# Fitting a nanobody to a YybH family protein

A surface that mixes small, greasy and charged side chains poses a double problem: a binder must cover the nonpolar patches while supplying partners for the polar groups it takes out of water. The target here, a YybH family protein from Micrococcales, presents such a surface across a helical face and the neighboring strands. The binder is a nanobody of 118 residues. All structures and binding effects described here are computed predictions, not experimental measurements.

Target sequence: MASRQRRREIKEHTPAARALADLIGATNTHDFDMVSPLLAPDVVYHFTDETVRGRAAAREYFERTWHTVRDEEYGIEDVEWLVSSEATAVASYRFVWRGIIDGLPRSGSGRATNVFVRAAENRWLLAHEHLSPEPGAT

Starting nanobody: EVQLVESGGGLVQPGGSLRLSCAASDYTSSISLTGWYRQAPGKGREFVAAILSSGMTMYADSVKGRFTISRDNSKNTVYLQMNSLRAEDTAVYYCAAFGATVEGLAYWGQGTQVTVSS

Backbone model:
Amino acid sequence: MASRQRRREIKEHTPAARALADLIGATNTHDFDMVSPLLAPDVVYHFTDETVRGRAAAREYFERTWHTVRDEEYGIEDVEWLVSSEATAVASYRFVWRGIIDGLPRSGSGRATNVFVRAAENRWLLAHEHLSPEPGAT
Amino acid sequence: EVQLVESGGGLVQPGGSLRLSCAASDYTSSISLTGWYRQAPGKGREFVAAILSSGMTMYADSVKGRFTISRDNSKNTVYLQMNSLRAEDTAVYYCAAFGATVEGLAYWGQGTQVTVSS
Repeated sequence: MASRQRRREIKEHTPAARALADLIGATNTHDFDMVSPLLAPDVVYHFTDETVRGRAAAREYFERTWHTVRDEEYGIEDVEWLVSSEATAVASYRFVWRGIIDGLPRSGSGRATNVFVRAAENRWLLAHEHLSPEPGAT
Repeated sequence: EVQLVESGGGLVQPGGSLRLSCAASDYTSSISLTGWYRQAPGKGREFVAAILSSGMTMYADSVKGRFTISRDNSKNTVYLQMNSLRAEDTAVYYCAAFGATVEGLAYWGQGTQVTVSS
């Protein structure tokens, strides 16, 4: 119960924590040109419904989602940093979203794992995201 | 609630400079990305510049080399330094901020007018 609490308390001032926050903020602009520079060129997304590889496929997926889920708001909570090294950081968190689908308010949540890698000029890029449903969802 | 207030707009001759300011009630608690957008008469709103919590900056191609975005955390303020202004820069400039948490709403200011005219 308390053991995971200590891993999550890498403060939001670390470079990787800022990269995660920036990725989520950029996602909420609904402009993939803001998201793209925060992704590794060979990023892999395992979304709950699809796997995409690379920035071009990610753009297609995000833009389709923003078209389908109008006014989408996406947030994270309960962030745990499982790995925090000079070159690699791994976060686990709960994501929550809401928006409008076919004129009706909708929302959802799930779990995410993100792998960030340090690139040139101390930039931290998302290399991998894996999503899964909430435990016991239904 | 985060409130954004823009200032520094005005009338300037082509080739001149202006500095826009965006003061926020609380930049350090919930905001990860702050940016500037503009809207000219008869056009849609377009991206101008952004600064991320990491310090990374982004610019629209039309303003690269002429505009510089910066942040002063001690004043909860983001600045847009606009140099070498042109008639096509005439627009209402809006500050926007985007958060990362479940309270990660987008926040918009009321806008400040920039007019570049000889």

Residues are numbered sequentially along each chain, not by an antibody convention. In the starting model, the binder's CDR1 loop lies against the target's Ala21, Ala26 and Met34, while CDR2 hydrogen-bonds to the target's Asp22 and reaches Pro37 and Leu38. CDR3 runs from the helical face to the strands. Each variant adds one mutation to the best design so far, initially the starting nanobody.

1. With glutamine in place of Phe98, in CDR3, predicted binding is greatly weakened relative to the starting design. The phenyl ring rests on the target's Gly25, Asn28 and Thr29, whereas the variant cannot be placed on the target with confidence. Glycine leaves an open spot on a helix that a flat ring can cover, and a flexible, polar amide is probably a poor substitute. The mutation is discarded.

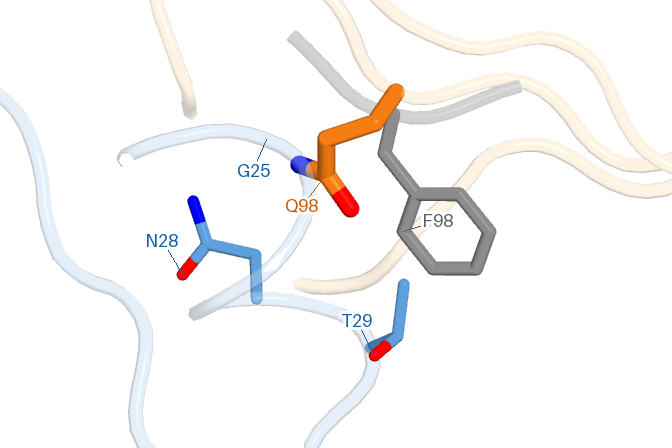
Glutamine (orange) in place of Phe98 (gray), with the variant laid onto the earlier design's pose beside target residues Gly25, Asn28 and Thr29 (blue). The close-ups each come from a single predicted structure, whose polar contacts are dashed; a bond that most other predictions lack is treated as absent in the text.

2. Here histidine in place of Ser32, in CDR1, is examined, and predicted binding is essentially unaffected. Serine touches the target's Ala21 and hydrogen-bonds to its backbone; histidine makes no lasting contact. The backbone hydrogen bond from the binder's Gly99 to the target's Asn28 also disappears. These interactions appear dispensable, but with nothing gained, serine stays.

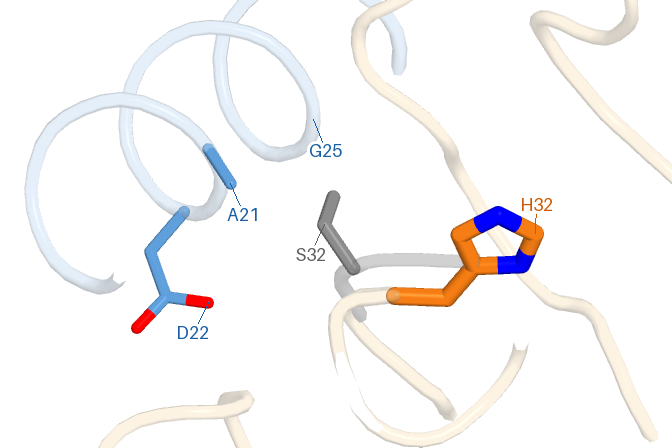
Histidine in place of Ser32, near target residues Ala21, Asp22 and Gly25.

3. With serine in place of Thr101, in CDR3, the binder is expected to hold the target about as tightly as the best design so far. Either side chain only grazes the target's Gly75 and Ile76, so the missing methyl group probably has little to do. New contacts elsewhere, from binder Leu33 to target Thr29 and binder Leu105 to target Tyr74, bring no evident advantage. Threonine is retained.

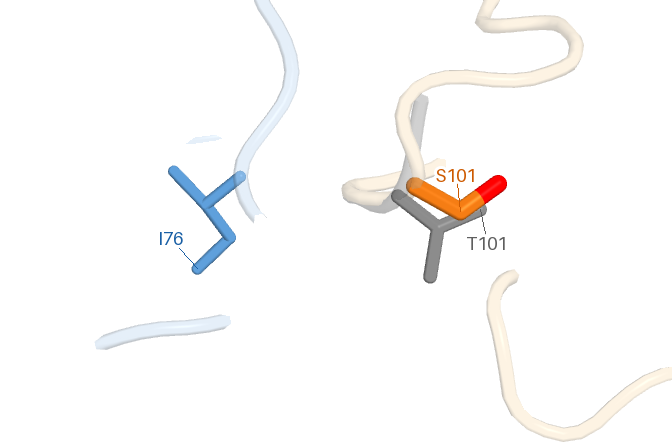
Serine in place of Thr101, beside the target's Ile76.

4. Valine in place of Ser53, in CDR2, gives a binder likely on par with the best design so far. The serine hydroxyl's hydrogen bond to the target's Asp22 is lost, but the backbone bond to that residue survives, and valine leans on the target's Arg18. The new packing may offset the lost polar contact. Serine remains.

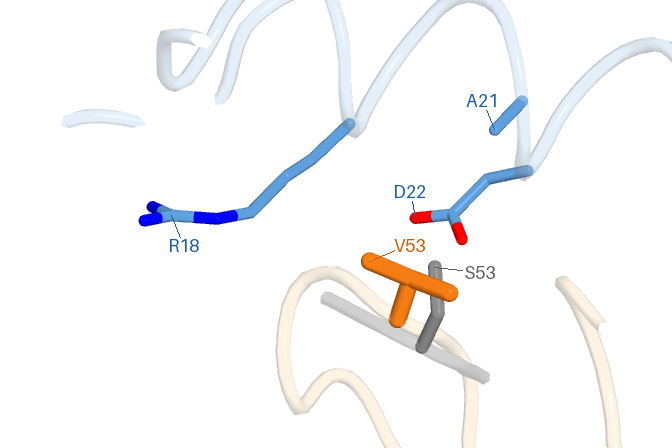
Valine in place of Ser53, with target residues Arg18, Ala21 and Asp22.

5. With aspartate installed in place of Ser32, the prediction is an equivalent binder. Like histidine, aspartate gives up serine's hold on the target's Ala21, and the bond from binder Gly99 to target Asn28 again lapses, while the binder's Ala50 now touches the target's Met34. A carboxylate that is not pressed against the target can presumably stay hydrated at little cost. The mutation is not kept.

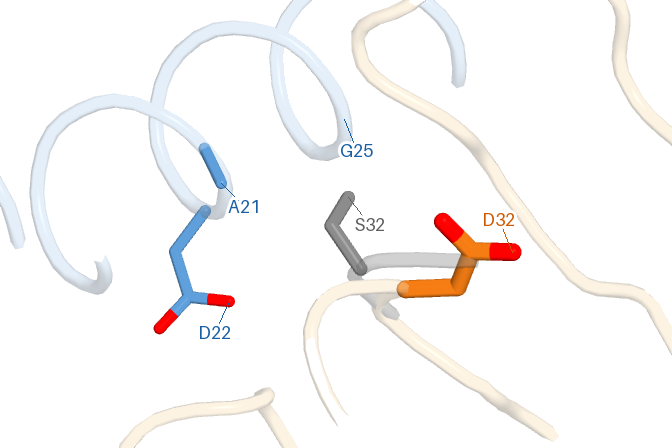
Aspartate in place of Ser32, near target residues Ala21, Asp22 and Gly25.

6. For glycine in place of Phe98, computed binding is far weaker than that of the best design so far. Nothing remains of the ring that covers the target's Gly25, Asn28 and Thr29, and no reliable binding arrangement emerges. Glycine may also loosen the loop, but the similar result with glutamine points to loss of the ring as the common cause. Phenylalanine stays.

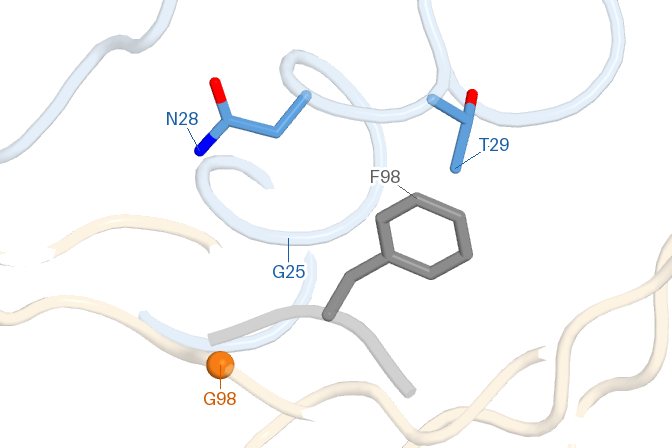
Glycine in place of Phe98, with target residues Gly25, Asn28 and Thr29.

7. Next, threonine in place of Ala100, in CDR3, is examined, and predicted binding is enhanced. Like alanine, threonine sits against the target's Ala21 and Ile24 and forms a backbone-to-backbone hydrogen bond with its Ile76. Nearby, binder Val102 gains a backbone hydrogen bond to target Arg98 and binder Leu105 meets target Tyr74, although binder Gly99 loses its bond to target Asn28. The branched side chain may fill the space better or settle the loop against the strands. This variant becomes the best design so far.

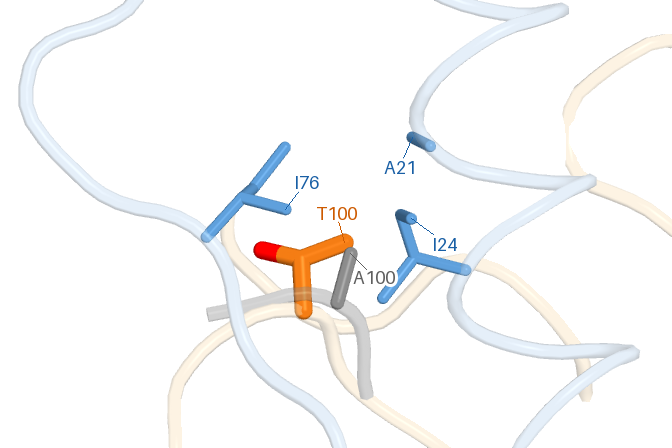
Threonine in place of Ala100, with target residues Ala21, Ile24 and Ile76.

8. With leucine in place of Thr57, in CDR2, the modelled grip on the target is about as tight as before. Neither residue makes a persistent contact with the target, and added hydrophobic surface is unlikely to help where it has nothing to cover. Threonine is kept.

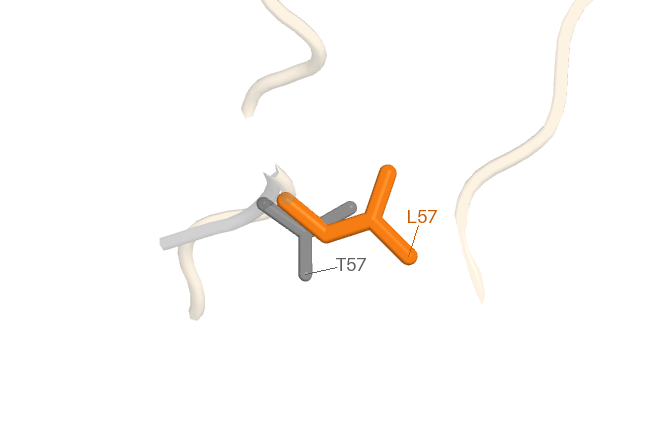
Leucine in place of Thr57, with no target residue close enough to be drawn.

9. Isoleucine in place of Leu33, in CDR1, is predicted to bind on a level with the best design so far. Leucine contacts the target's Ala26 and Met34; isoleucine adds Asp22 and Gly25, and the bond from binder Gly99 to target Asn28 returns. Touching more residues need not mean a better fit, and the isomers probably bury similar nonpolar surface. Leucine stays.

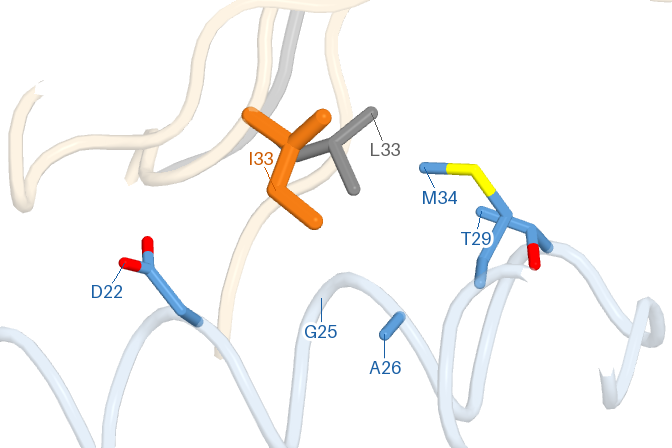
Isoleucine in place of Leu33, among target residues Asp22, Gly25, Ala26, Thr29 and Met34.

10. With arginine installed in place of Phe98, the model yields an inferior binder. Arginine still lies on the target's Gly25 and Thr29 and hydrogen-bonds to the backbone of its Asn28, but packing against Asn28 is lost, as is the contact between binder Leu33 and target Ala26. Its long chain and flat guanidinium group may partly imitate a ring, though burying a charge is costly. The mutation is rejected.

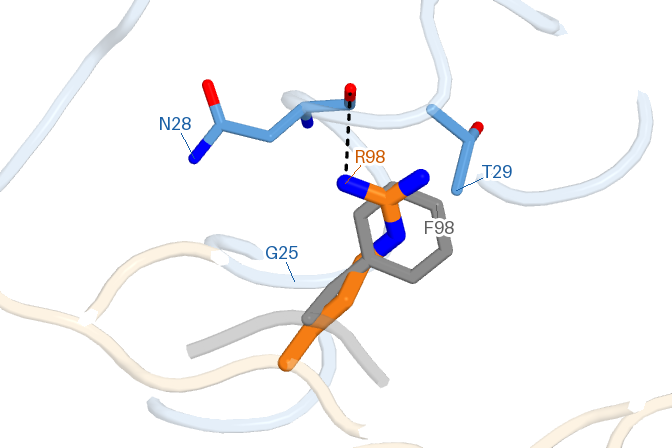
Arginine in place of Phe98, with target residues Gly25, Asn28 and Thr29.

11. For threonine in place of Ser53, predicted binding is unchanged relative to the best design so far. Threonine preserves the side-chain and backbone hydrogen bonds to the target's Asp22, packs against Asp22 and Arg18, and bonds to the backbone of the latter. Since serine, valine and threonine perform alike, their shared backbone bond may matter more than the side chain. Serine is retained.

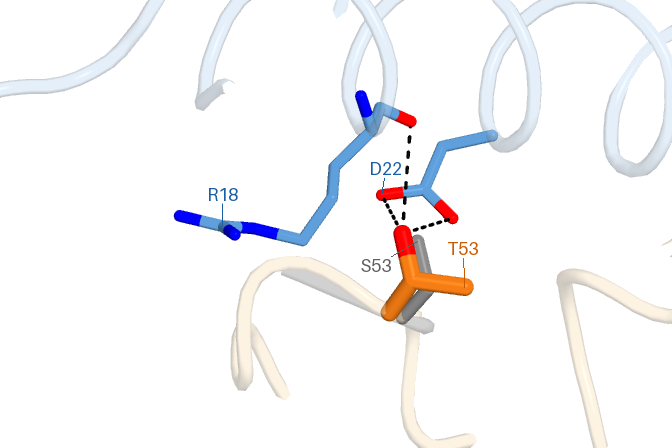
Threonine in place of Ser53, with target residues Arg18 and Asp22.

12. When methionine in place of Leu33 is examined, computed binding is much the same. The flexible chain keeps the target's Ala26 but trades Met34 for Gly25 and Thr29. This stretch of helix seems to accept medium-sized hydrophobic residues of differing shapes. Leucine remains.

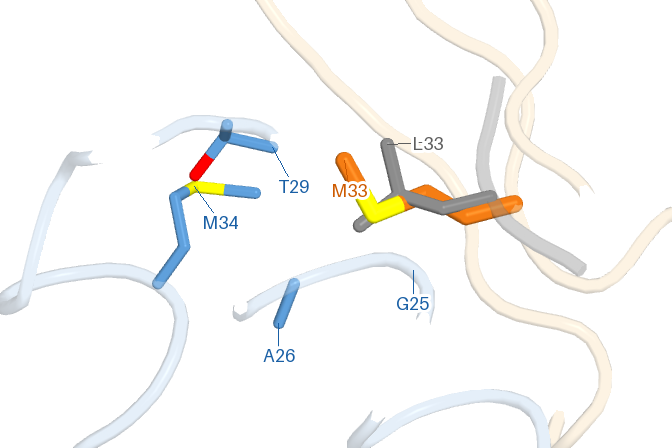
Methionine in place of Leu33, near target residues Gly25, Ala26, Thr29 and Met34.

13. With phenylalanine in place of Leu52, in CDR2, the binder is expected to hold the target more tightly than the best design so far. Leucine touches the target's Asp22 and Leu38; the ring keeps these and extends to Met34, while binder Leu33 gains contact with target Gly25. A broader nonpolar side chain plausibly fills the space between the target's methionine and leucine more completely. The mutation is carried forward alongside Thr100.

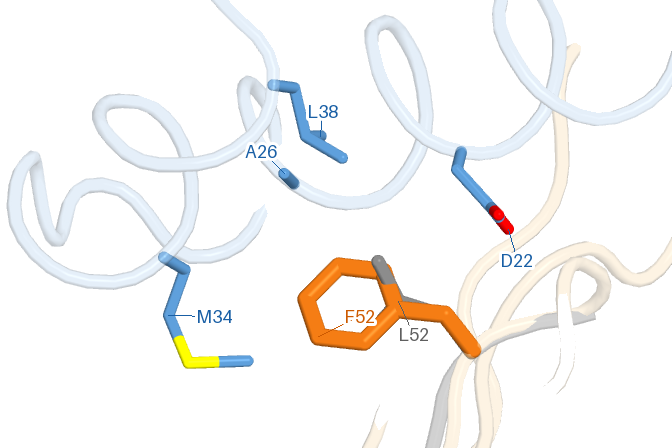
Phenylalanine in place of Leu52, with target residues Asp22, Ala26, Met34 and Leu38.

14. Alanine in place of Leu105, in CDR3, gives what is likely a better binder than the best design so far. Leucine at this stage touches the target's Asn28, Glu73 and Tyr74, and alanine lets go of Tyr74. Elsewhere, binder Val102 reaches target Glu73, binder Leu33 meets target Thr29, and binder Gly99 regains its bond to target Asn28. Removing bulk from these largely polar surroundings may let the loop seat more comfortably. Ala105 joins Thr100 and Phe52.

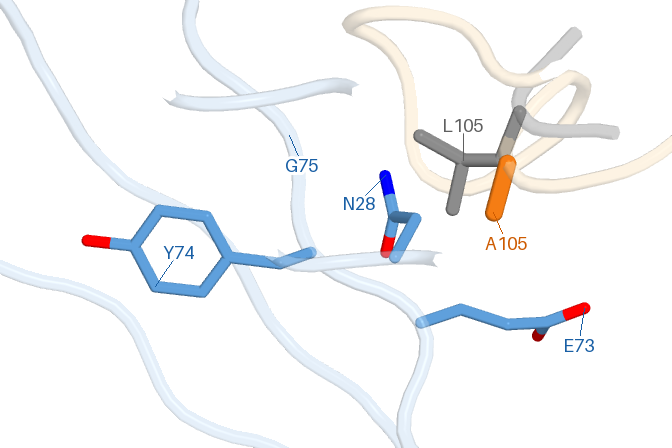
Alanine in place of Leu105, with target residues Asn28, Glu73, Tyr74 and Gly75.

15. With valine installed in place of Ser32, the expected result is a comparable binder. Valine still touches the target's Ala21 but cannot hydrogen-bond to it through its side chain. The binder's Leu33 exchanges target Gly25 for Met34, and its Ser53 loses a hydrogen bond it has by now formed with the backbone of target Arg18. Position 32 again appears permissive, and serine stays.

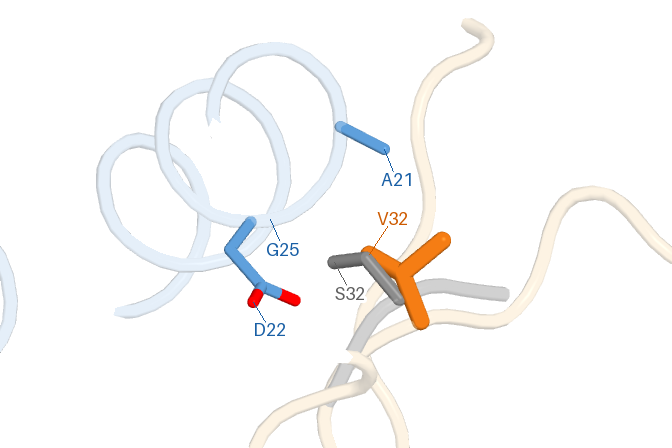
Valine in place of Ser32, near target residues Ala21, Asp22 and Gly25.

16. For glutamate in place of Ser54, in CDR2, modelled binding is about equal to that of the best design so far. The backbone hydrogen bond to the target's Asp22 persists, but the hydroxyl's bond gives way to a negative charge close to that aspartate. Repulsion would ordinarily carry a penalty, and the contacts do not explain its absence. Serine is kept.

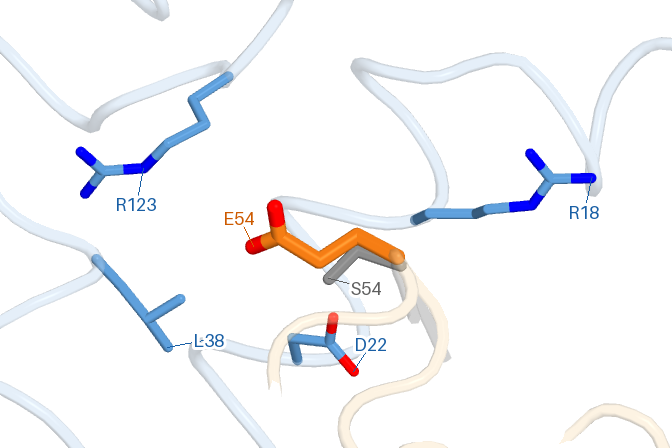
Glutamate in place of Ser54, with target residues Arg18, Asp22, Leu38 and Arg123.

17. Here valine in place of Thr101 is examined, and predicted binding is scarcely affected. Threonine brushes the target's Tyr74 and Gly75; valine does likewise and just reaches Ile76, while binder Val102 loses contact with target Tyr74. As with serine, the side chain seems too peripheral for its polarity to matter. Threonine remains.

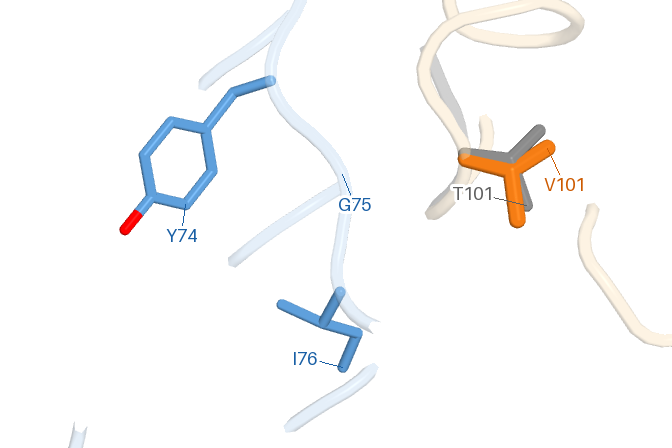
Valine in place of Thr101, beside target residues Tyr74, Gly75 and Ile76.

The best design overall carries phenylalanine in place of Leu52, threonine in place of Ala100 and alanine in place of Leu105. It is predicted to bind far better than the starting nanobody, with a confidently modelled interface.

Final nanobody: EVQLVESGGGLVQPGGSLRLSCAASDYTSSISLTGWYRQAPGKGREFVAAIFSSGMTMYADSVKGRFTISRDNSKNTVYLQMNSLRAEDTAVYYCAAFGTTVEGAAYWGQGTQVTVSS

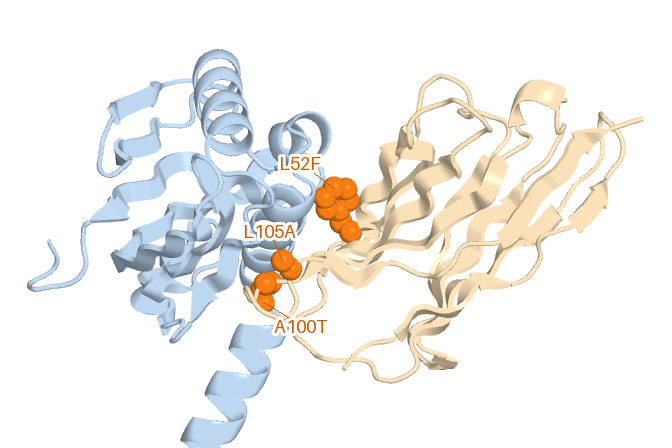
The whole final complex, with the target pale blue, the binder pale orange and the side chains that differ from the start as orange spheres.

For this target, the predictions favor aromatic rings at binder position 98, over the target's Gly25, Asn28 and Thr29, and at position 52, against its Met34 and Leu38. In CDR3 they prefer threonine to alanine at 100, where the backbone pairs with the target's Ile76, and alanine to leucine at 105. Position 33 accepts leucine, isoleucine or methionine. The backbone at 53 and 54 bonds to the target's Asp22 with every side chain tried, while positions 32, 57 and 101 offer little gain. The binder's Phe47, Met56, Met58 and Val102 also pack against the target but are untested. The clearest thing to avoid is exchanging the ring at 98 for glycine or for a polar or charged side chain.